The target is a PRD domain-containing protein from Avibacterium.

Target sequence: MRLQQQLTFLLQRKLIDEEIVQWMLHIRDHLHTQWHADVESPQVFMLFNHFAMALGRIKRGYAAHPLAQEILAEMQSAVVFPQVFQRHIELMQLIPLAIPDSEQTHFMANIYALSLSQPQILD

Starting minibinder: SKVLEENLEIIGEEKQRYMRVVRKKAEKAGEGDLESVIELIKEVARFLKQRLEDLLPLVDYFN

A model of the two together, with the target as the first chain:
């Protein structure tokens, strides 16, 4: 419900297209049914906003700068990182667009942040 | 609005996590590595700027 309104607004601003809307709805369903995430939480709202905005700019031919290597290394040193990475790979399989490595660093950071607030997603 | 405030709080939490990494690097750096600490600060600032820019379209939606 809240995601649908968020996506409709971004679509109206031409920041994303209908294809991205459908991909985001599938991601929401996956988080809900497979990760047992509280998909109405503020952390998931921000994750969805970031993913949608990133997919929009990737379709327009550009990508954000990667997360700093030191920040990546800190995240990768977490005990739970293998599970975070597995969740990342699951999401990449739902998105039929090639995602640049730089944007993948931000996608992983969002999943990691979600796991800190909702650790059940890693069970 | 409540949703915007919640997102700003989450960005603040990310900032705090990343500044802890900066602080660790600064503590290890000594005088010879100050430039690398400055570069990391610039990278954190770039990240936070991108996070805030992603929120800008929604400011009108909530306000």
């Amino acid at each position: 419900m809240r995601l649908q309104q968020q996506l409709t607004f971004l679509l109206q601003r031409k920041l994303i297209d209908e294809e991205i809307v459908q991909w985001m709805l599938h991601i929401r369903d996956h988080l809900h049914t497979q990760w047992h995430a509280d998909v109405e939480s503020p952390q998931v709202f921000m994750l969805f906003n970031h993913f949608a905005m990133a997919l929009g700019r990737i379709k327009r031919g550009y990508a954000a700068h990667p997360l700093a290597q030191e920040i990546l290394a800190e995240m990768q040193s977490a005990v739970v990182f293998p599970q975070v990475f597995q969740r990342h790979i699951e999401l990449m399989q739902l998105i039929p667009l090639a995602i640049p490595d730089s944007e993948q660093t931000h996608f992983m950071a969002n999943i990691y942040a979600l796991s800190l607030s909702q650790p059940q997603i890693l069970d | 609005s409540k949703v915007l405030e919640e997102n700003l709080e989450i960005i603040g939490e990310e900032k705090q996590r990343y500044m802890r990494v900066v602080r660790k690097k600064a503590e290890k750096a000594g005088e010879g590595d100050l430039e690398s600490v400055i570069e990391l600060i610039k990278e954190v600032a770039r990240f936070l700027k991108q996070r805030l820019e992603d929120l800008l379209p929604l400011v009108d939606y909530f306000n």

All structures and binding changes described here are computed predictions, not measurements.

## Candidate 1

Computationally, the binder carrying R51Y + D60N binds less well than the parent sequence, the best design so far. On the binder's second helix, tyrosine 51 preserves the arginine's hydrogen bond to target N110 and adds contact with H50. Neutral asparagine 60, however, gives up the salt bridge to target R13, a possible cost. Neither change is kept.

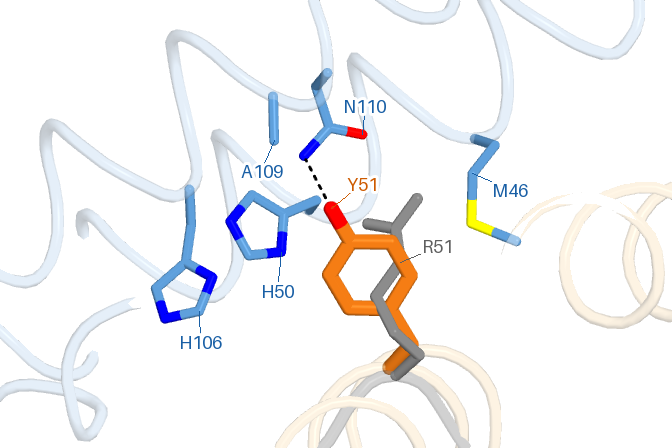
R51Y beside target H50 and N110, with the old side chain gray, the new one orange and target residues blue. Only one of the repeated predictions is pictured each time, with dashes for its possible hydrogen bonds; the text follows the consensus of the predictions, so the two can differ.

## Candidate 2

With L40I + L58M, the predicted interaction suffers. Isoleucine 40 meets target E70 as leucine did. Methionine 58 keeps target F45 but trades N49 for F9 and L10, while binder Y18 loses target L67. The flexible methionine may fit this largely hydrophobic patch less snugly, and both leucines stay.

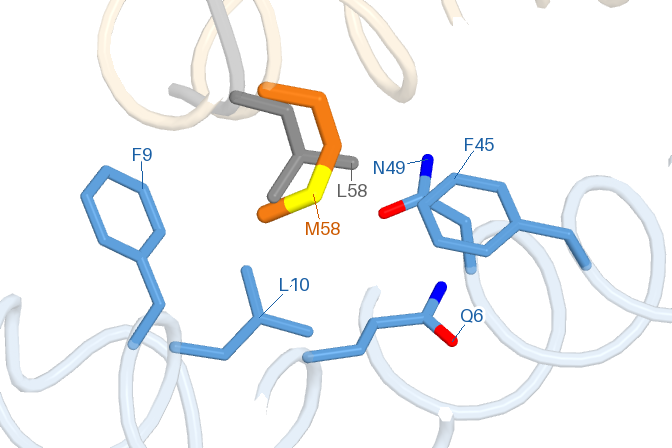
L58M among target F9, L10, F45 and N49.

## Candidate 3

The binder bearing I10H + Y18V is predicted to stick far worse than the parent sequence. Both positions lie on the first helix. Isoleucine 10 spans target P42, Q43 and M46, whereas histidine reaches only M46. Valine 18 retains target I71 but loses the tyrosine's contact with L67. Reduced nonpolar contact at both sites probably explains why the pair is dropped.

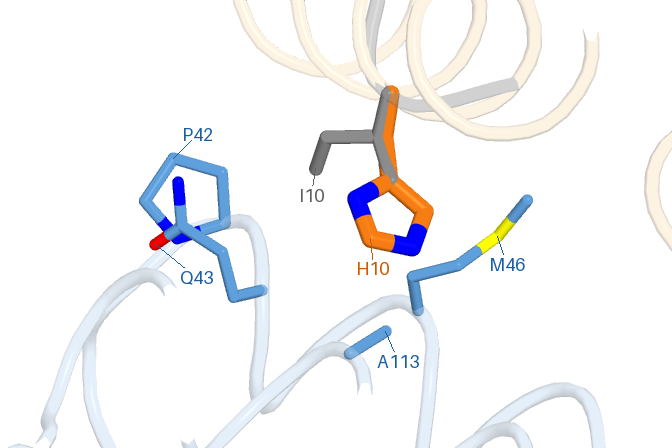
I10H near target P42, Q43 and M46.

## Candidate 4

The binder is altered by D54Q + F62E, and its modelled grip loosens. Glutamine 54 keeps a backbone hydrogen bond with target N49 and gains a hydrogen bond to H50, but loses the aspartate's contact with M53 and salt bridge to R57. Position 62 has no consistent target partner either way, so the missing charge at 54 is the more visible explanation. The parent sequence stands.

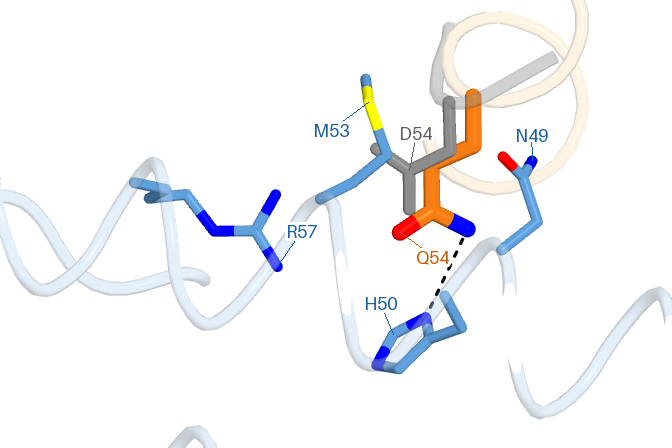
D54Q with target N49, H50, M53 and R57.

## Candidate 5

D54P + P57I probably makes a worse binder, according to the prediction. Proline 54 merely rests against target N49, without the hydrogen bond or the R57 salt bridge, and may strain the second helix. Isoleucine 57 keeps target L15 and exchanges M53 for F9. Both changes are discarded.

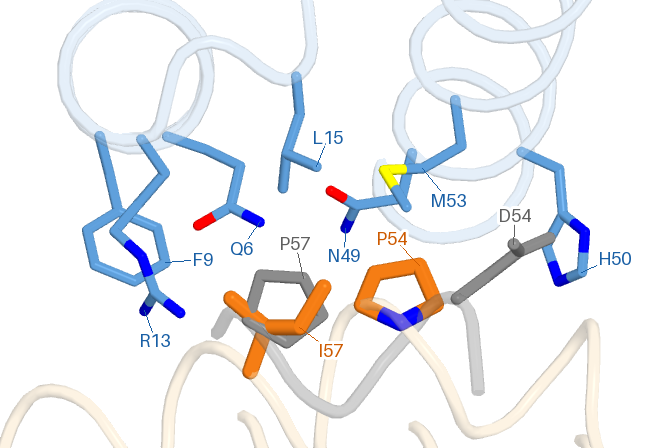
D54P + P57I near target F9, L15, N49 and M53.

## Candidate 6

In the E14R + Y61A variant, the computed hold on the target is stronger. Glutamate 14 only grazes target M46 and A113, but the longer arginine reaches N110 and forms a hydrogen bond. Alanine 61 still touches target F9, suggesting that the tyrosine ring is dispensable. Elsewhere, binder E6 gains a salt bridge to target R2, and binder K24 loses its bridge to E74. The two changes share the credit and enter the parent sequence.

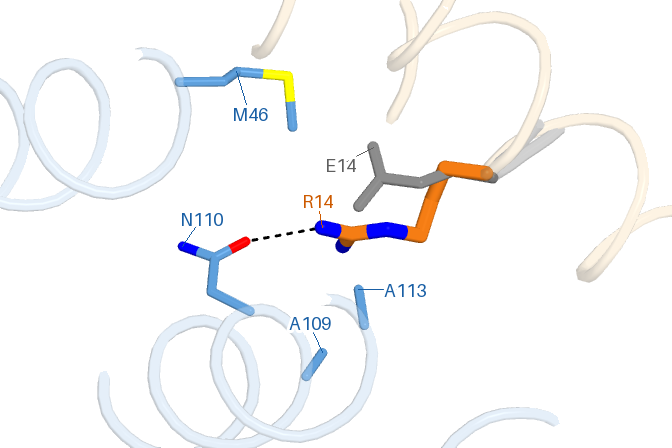
E14R with target M46, A109, N110 and A113.

## Candidate 7

Computationally, the binder carrying R14W + D60W binds comparably to the parent sequence. Tryptophan 14 replaces the hydrogen bond with packing against target A109, N110 and A113, so broad contact may compensate for a polar link. Position 60 now only brushes target R13, whether aspartate or tryptophan. The parent sequence is retained.

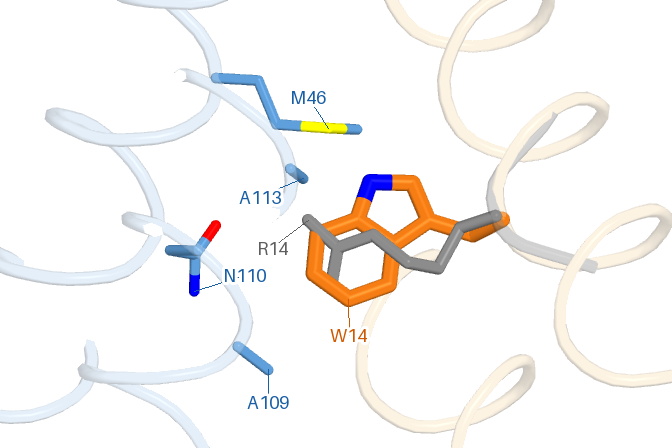
R14W against target A109, N110 and A113.

## Candidate 8

With E6K + L55Y, the modelled interaction suffers greatly. Lysine 6 still meets target P42, but puts a positive charge where glutamate pairs with target R2. Nearby, binder V3 loses target F45. Tyrosine 55 gains contact with target M46, yet the pair is rejected, plausibly because charge reversal unsettles the start of the first helix.

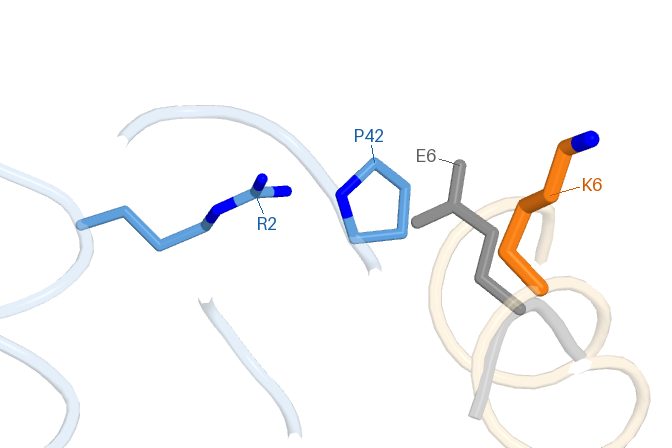
E6K beside target R2 and P42.

## Candidate 9

The binder bearing P57H + F62Y is expected to stick far worse than the parent sequence. In the parent, proline 57 lies against target L15 and phenylalanine 62 against target F45. Both replacements add polarity at nonpolar contacts, but the variant cannot be placed reliably on the target, so its contacts offer no explanation. It is set aside.

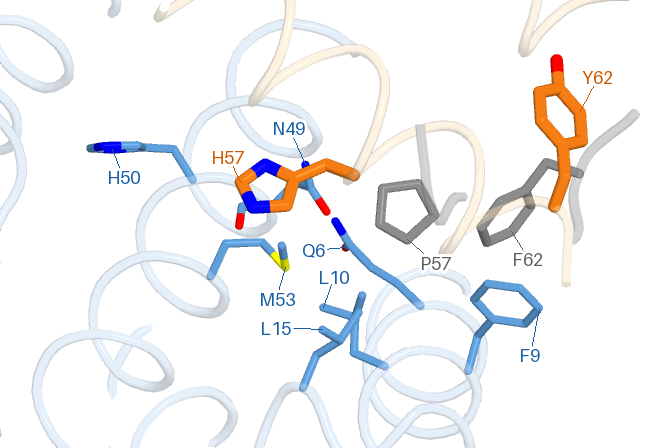
P57H + F62Y overlaid on the parent's pose, near target F9, L10, L15 and M53.

## Candidate 10

The binder is altered by I10V + E43Q, and its predicted grip tightens. Valine 10 preserves the isoleucine's contacts with target P42, Q43 and M46 using a smaller branched side chain. On the second helix, glutamine 43 stays against target A68 but loses the glutamate's hydrogen bond to H65. The salt bridge from binder K24 to target E74 returns. These contacts do not clearly explain the gain, but both changes carry forward.

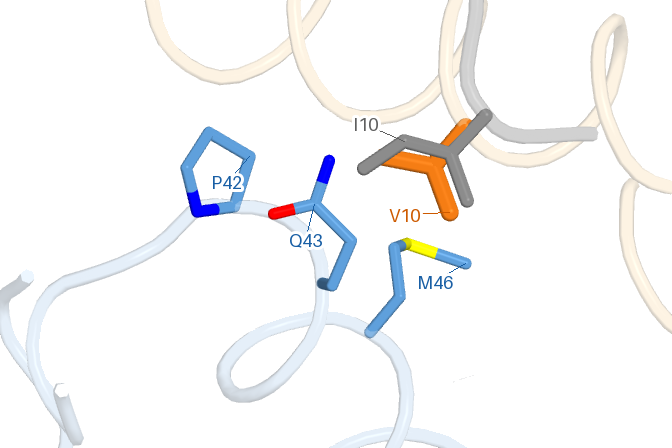
I10V against target P42, Q43 and M46.

## Candidate 11

E6K + L58E is computed to make a much worse binder. Lysine 6 keeps target P42, and binder V3 again loses target F45. Glutamate 58 touches target F9 instead of the leucine's partner, F45, bringing a charge into hydrophobic surroundings. This parent shows no salt bridge from binder E6 to target R2, so breaking that bond cannot be the whole account of the lysine variants. Neither change survives.

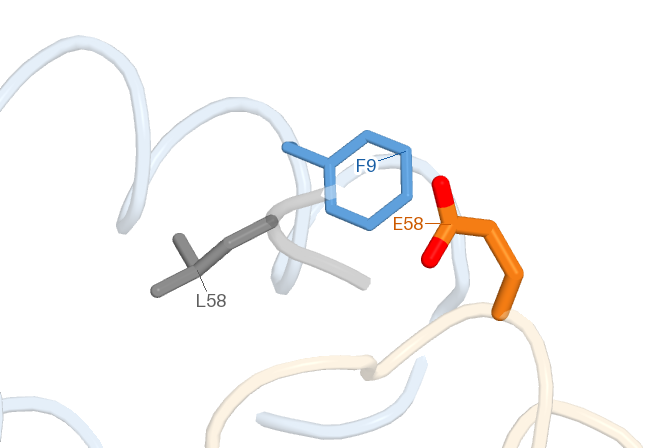
L58E near target F9, with the parent binder overlaid on the new pose.

## Candidate 12

In the N7F + L40F variant, the predicted hold is much weaker. Phenylalanine 7 keeps target F45 but loses the asparagine's contact with M46. Phenylalanine 40 extends beyond target E70 to A68 and I71. Broader contact does not ensure a better fit, and either ring may be too bulky for its site. The parent sequence remains.

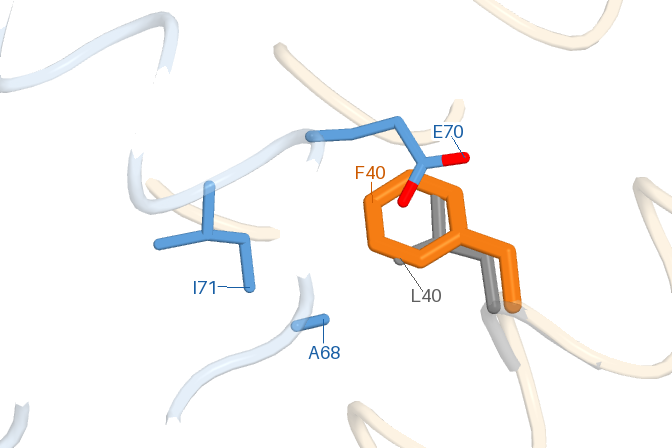
L40F with target A68, E70 and I71.

## Candidate 13

Computationally, the binder carrying E6D + K25S compares unfavorably with the parent sequence. Aspartate 6 conserves both the negative charge and the contact with target P42. Serine 25, short and neutral, gives up the lysine's salt bridge to target E70 and scarcely reaches it. That loss is the likelier cause, and the pair is not adopted.

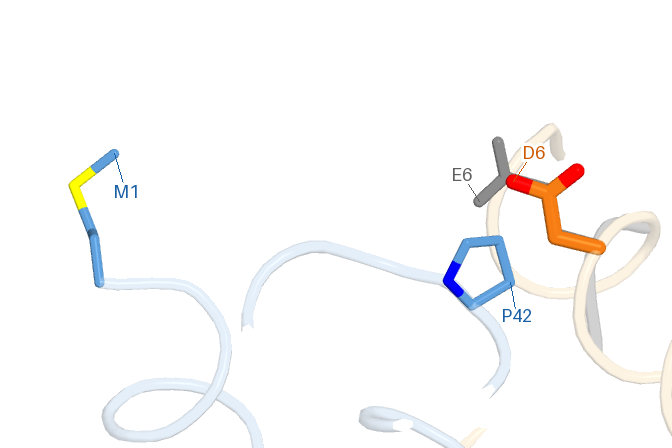
E6D near target M1 and P42.

## Candidate 14

With V10A + R17V, the expected interaction suffers badly. Alanine 10 still meets target P42, Q43 and M46, though with less surface to offer. Valine 17 largely loses the long arginine's contact with target L116, and binder N7 and L58 both lose target F45. Shortening these side chains may leave the first helix poorly supported, and both changes are dropped.

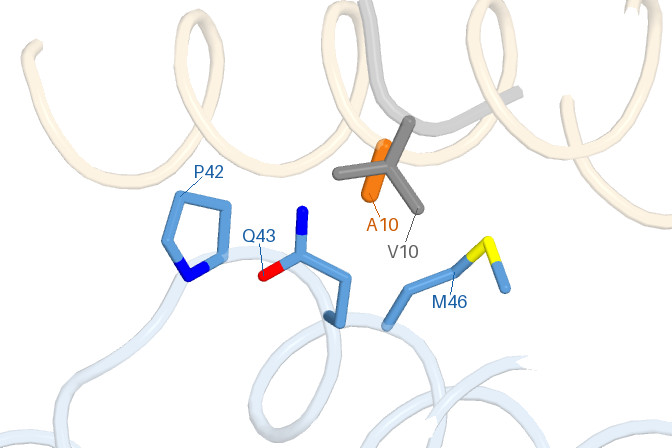
V10A beside target P42, Q43 and M46.

## Candidate 15

The binder bearing R51S + D54Y is modelled as sticking worse than the parent sequence. Serine 51 maintains a hydrogen bond to target H50 but loses the arginine's packing there. Tyrosine 54 lies against target N49, H50 and M53, and offers R57 a hydrogen bond in place of a salt bridge. As with glutamine and proline, the absent negative charge may matter. The parent sequence is unchanged.

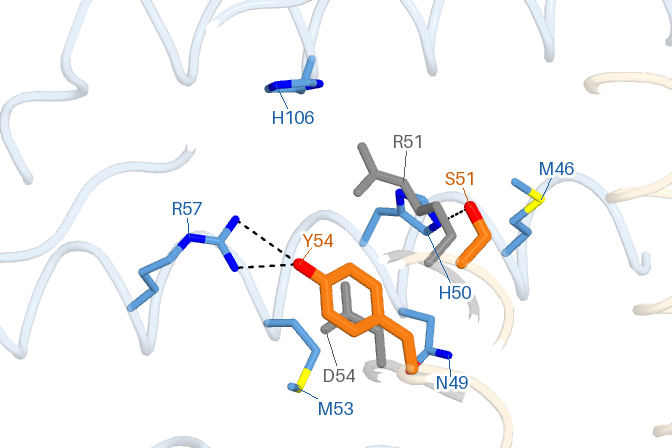
R51S + D54Y around target N49, H50, M53 and R57.

## Candidate 16

The binder is altered by N7G + F47T, and its computed grip tightens. Glycine 7 relinquishes target F45 and only skims M46, while position 47 makes marginal contact with target H106 before and after. The new contacts arise elsewhere: binder V44 meets target I71, and binder L55 meets target M46. Removing bulk may let the helices settle against the target, despite the lost bridge between binder K24 and target E74. Both changes join the parent sequence.

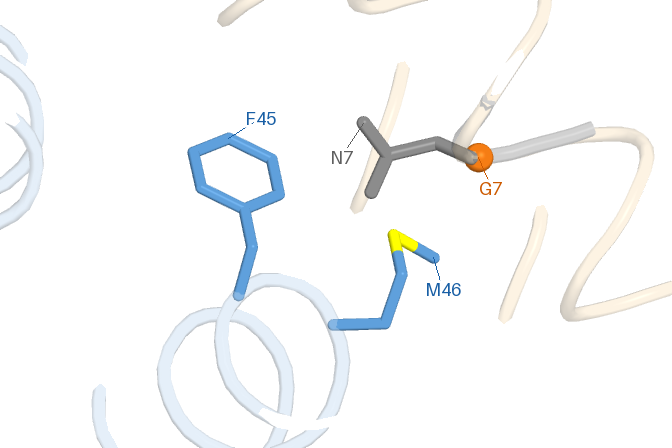
N7G near target F45 and M46.

## Candidate 17

I11W + V44F is predicted to make a far worse binder. Isoleucine 11 rests on target M46 and valine 44 on target I71, but neither aromatic replacement finds a lasting contact. These sites appear to suit compact branched side chains, and the pair is discarded.

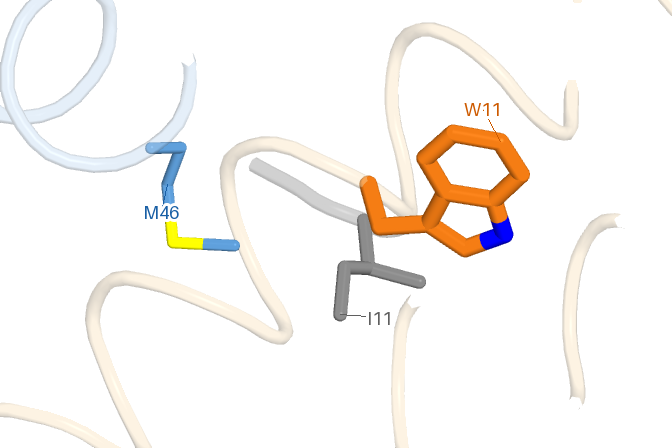
I11W beside target M46.

## The resulting design

The best design overall is candidate 16, which carries N7G + I10V + E14R + E43Q + F47T + Y61A. It is predicted to bind far better than the starting minibinder, with a confidently modelled interface.

Final sequence: SKVLEEGLEVIGERKQRYMRVVRKKAEKAGEGDLESVIELIKQVARTLKQRLEDLLPLVDAFN

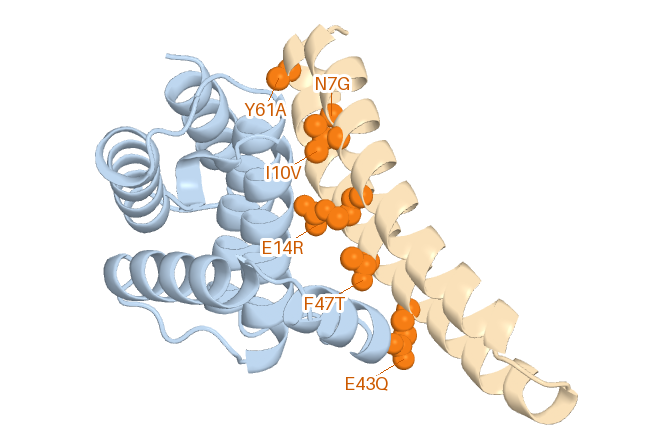
The final complex, with the target pale blue, the binder pale orange and side chains that differ from the start shown as orange spheres.

Because every candidate combines changes, preferences at single positions are inferences. The predictions favor modest hydrophobic side chains over the target's nonpolar patches: binder V10 and I11 at target M46, V44 at target I71, P57 at target L15, and L58 among target F9, L10 and F45. They also favor retaining the reach of binder R17 toward target L116 and of binder Y18 across target L67 and I71.

Around these contacts, the favored polar pairings are binder D54 with target R57, K25 with target E70, E6 with target R2, and R51 with target H50. Binder position 14 suits a large residue that reaches target N110, with arginine and tryptophan faring similarly. Small residues are accommodated at binder positions 7, 47 and 61.

In the binder, the predictions argue against aromatic bulk at 7, 11, 40 and 44, histidine or alanine at 10, a positive charge at 6, a negative charge at 58, and loss of the aspartate at 54.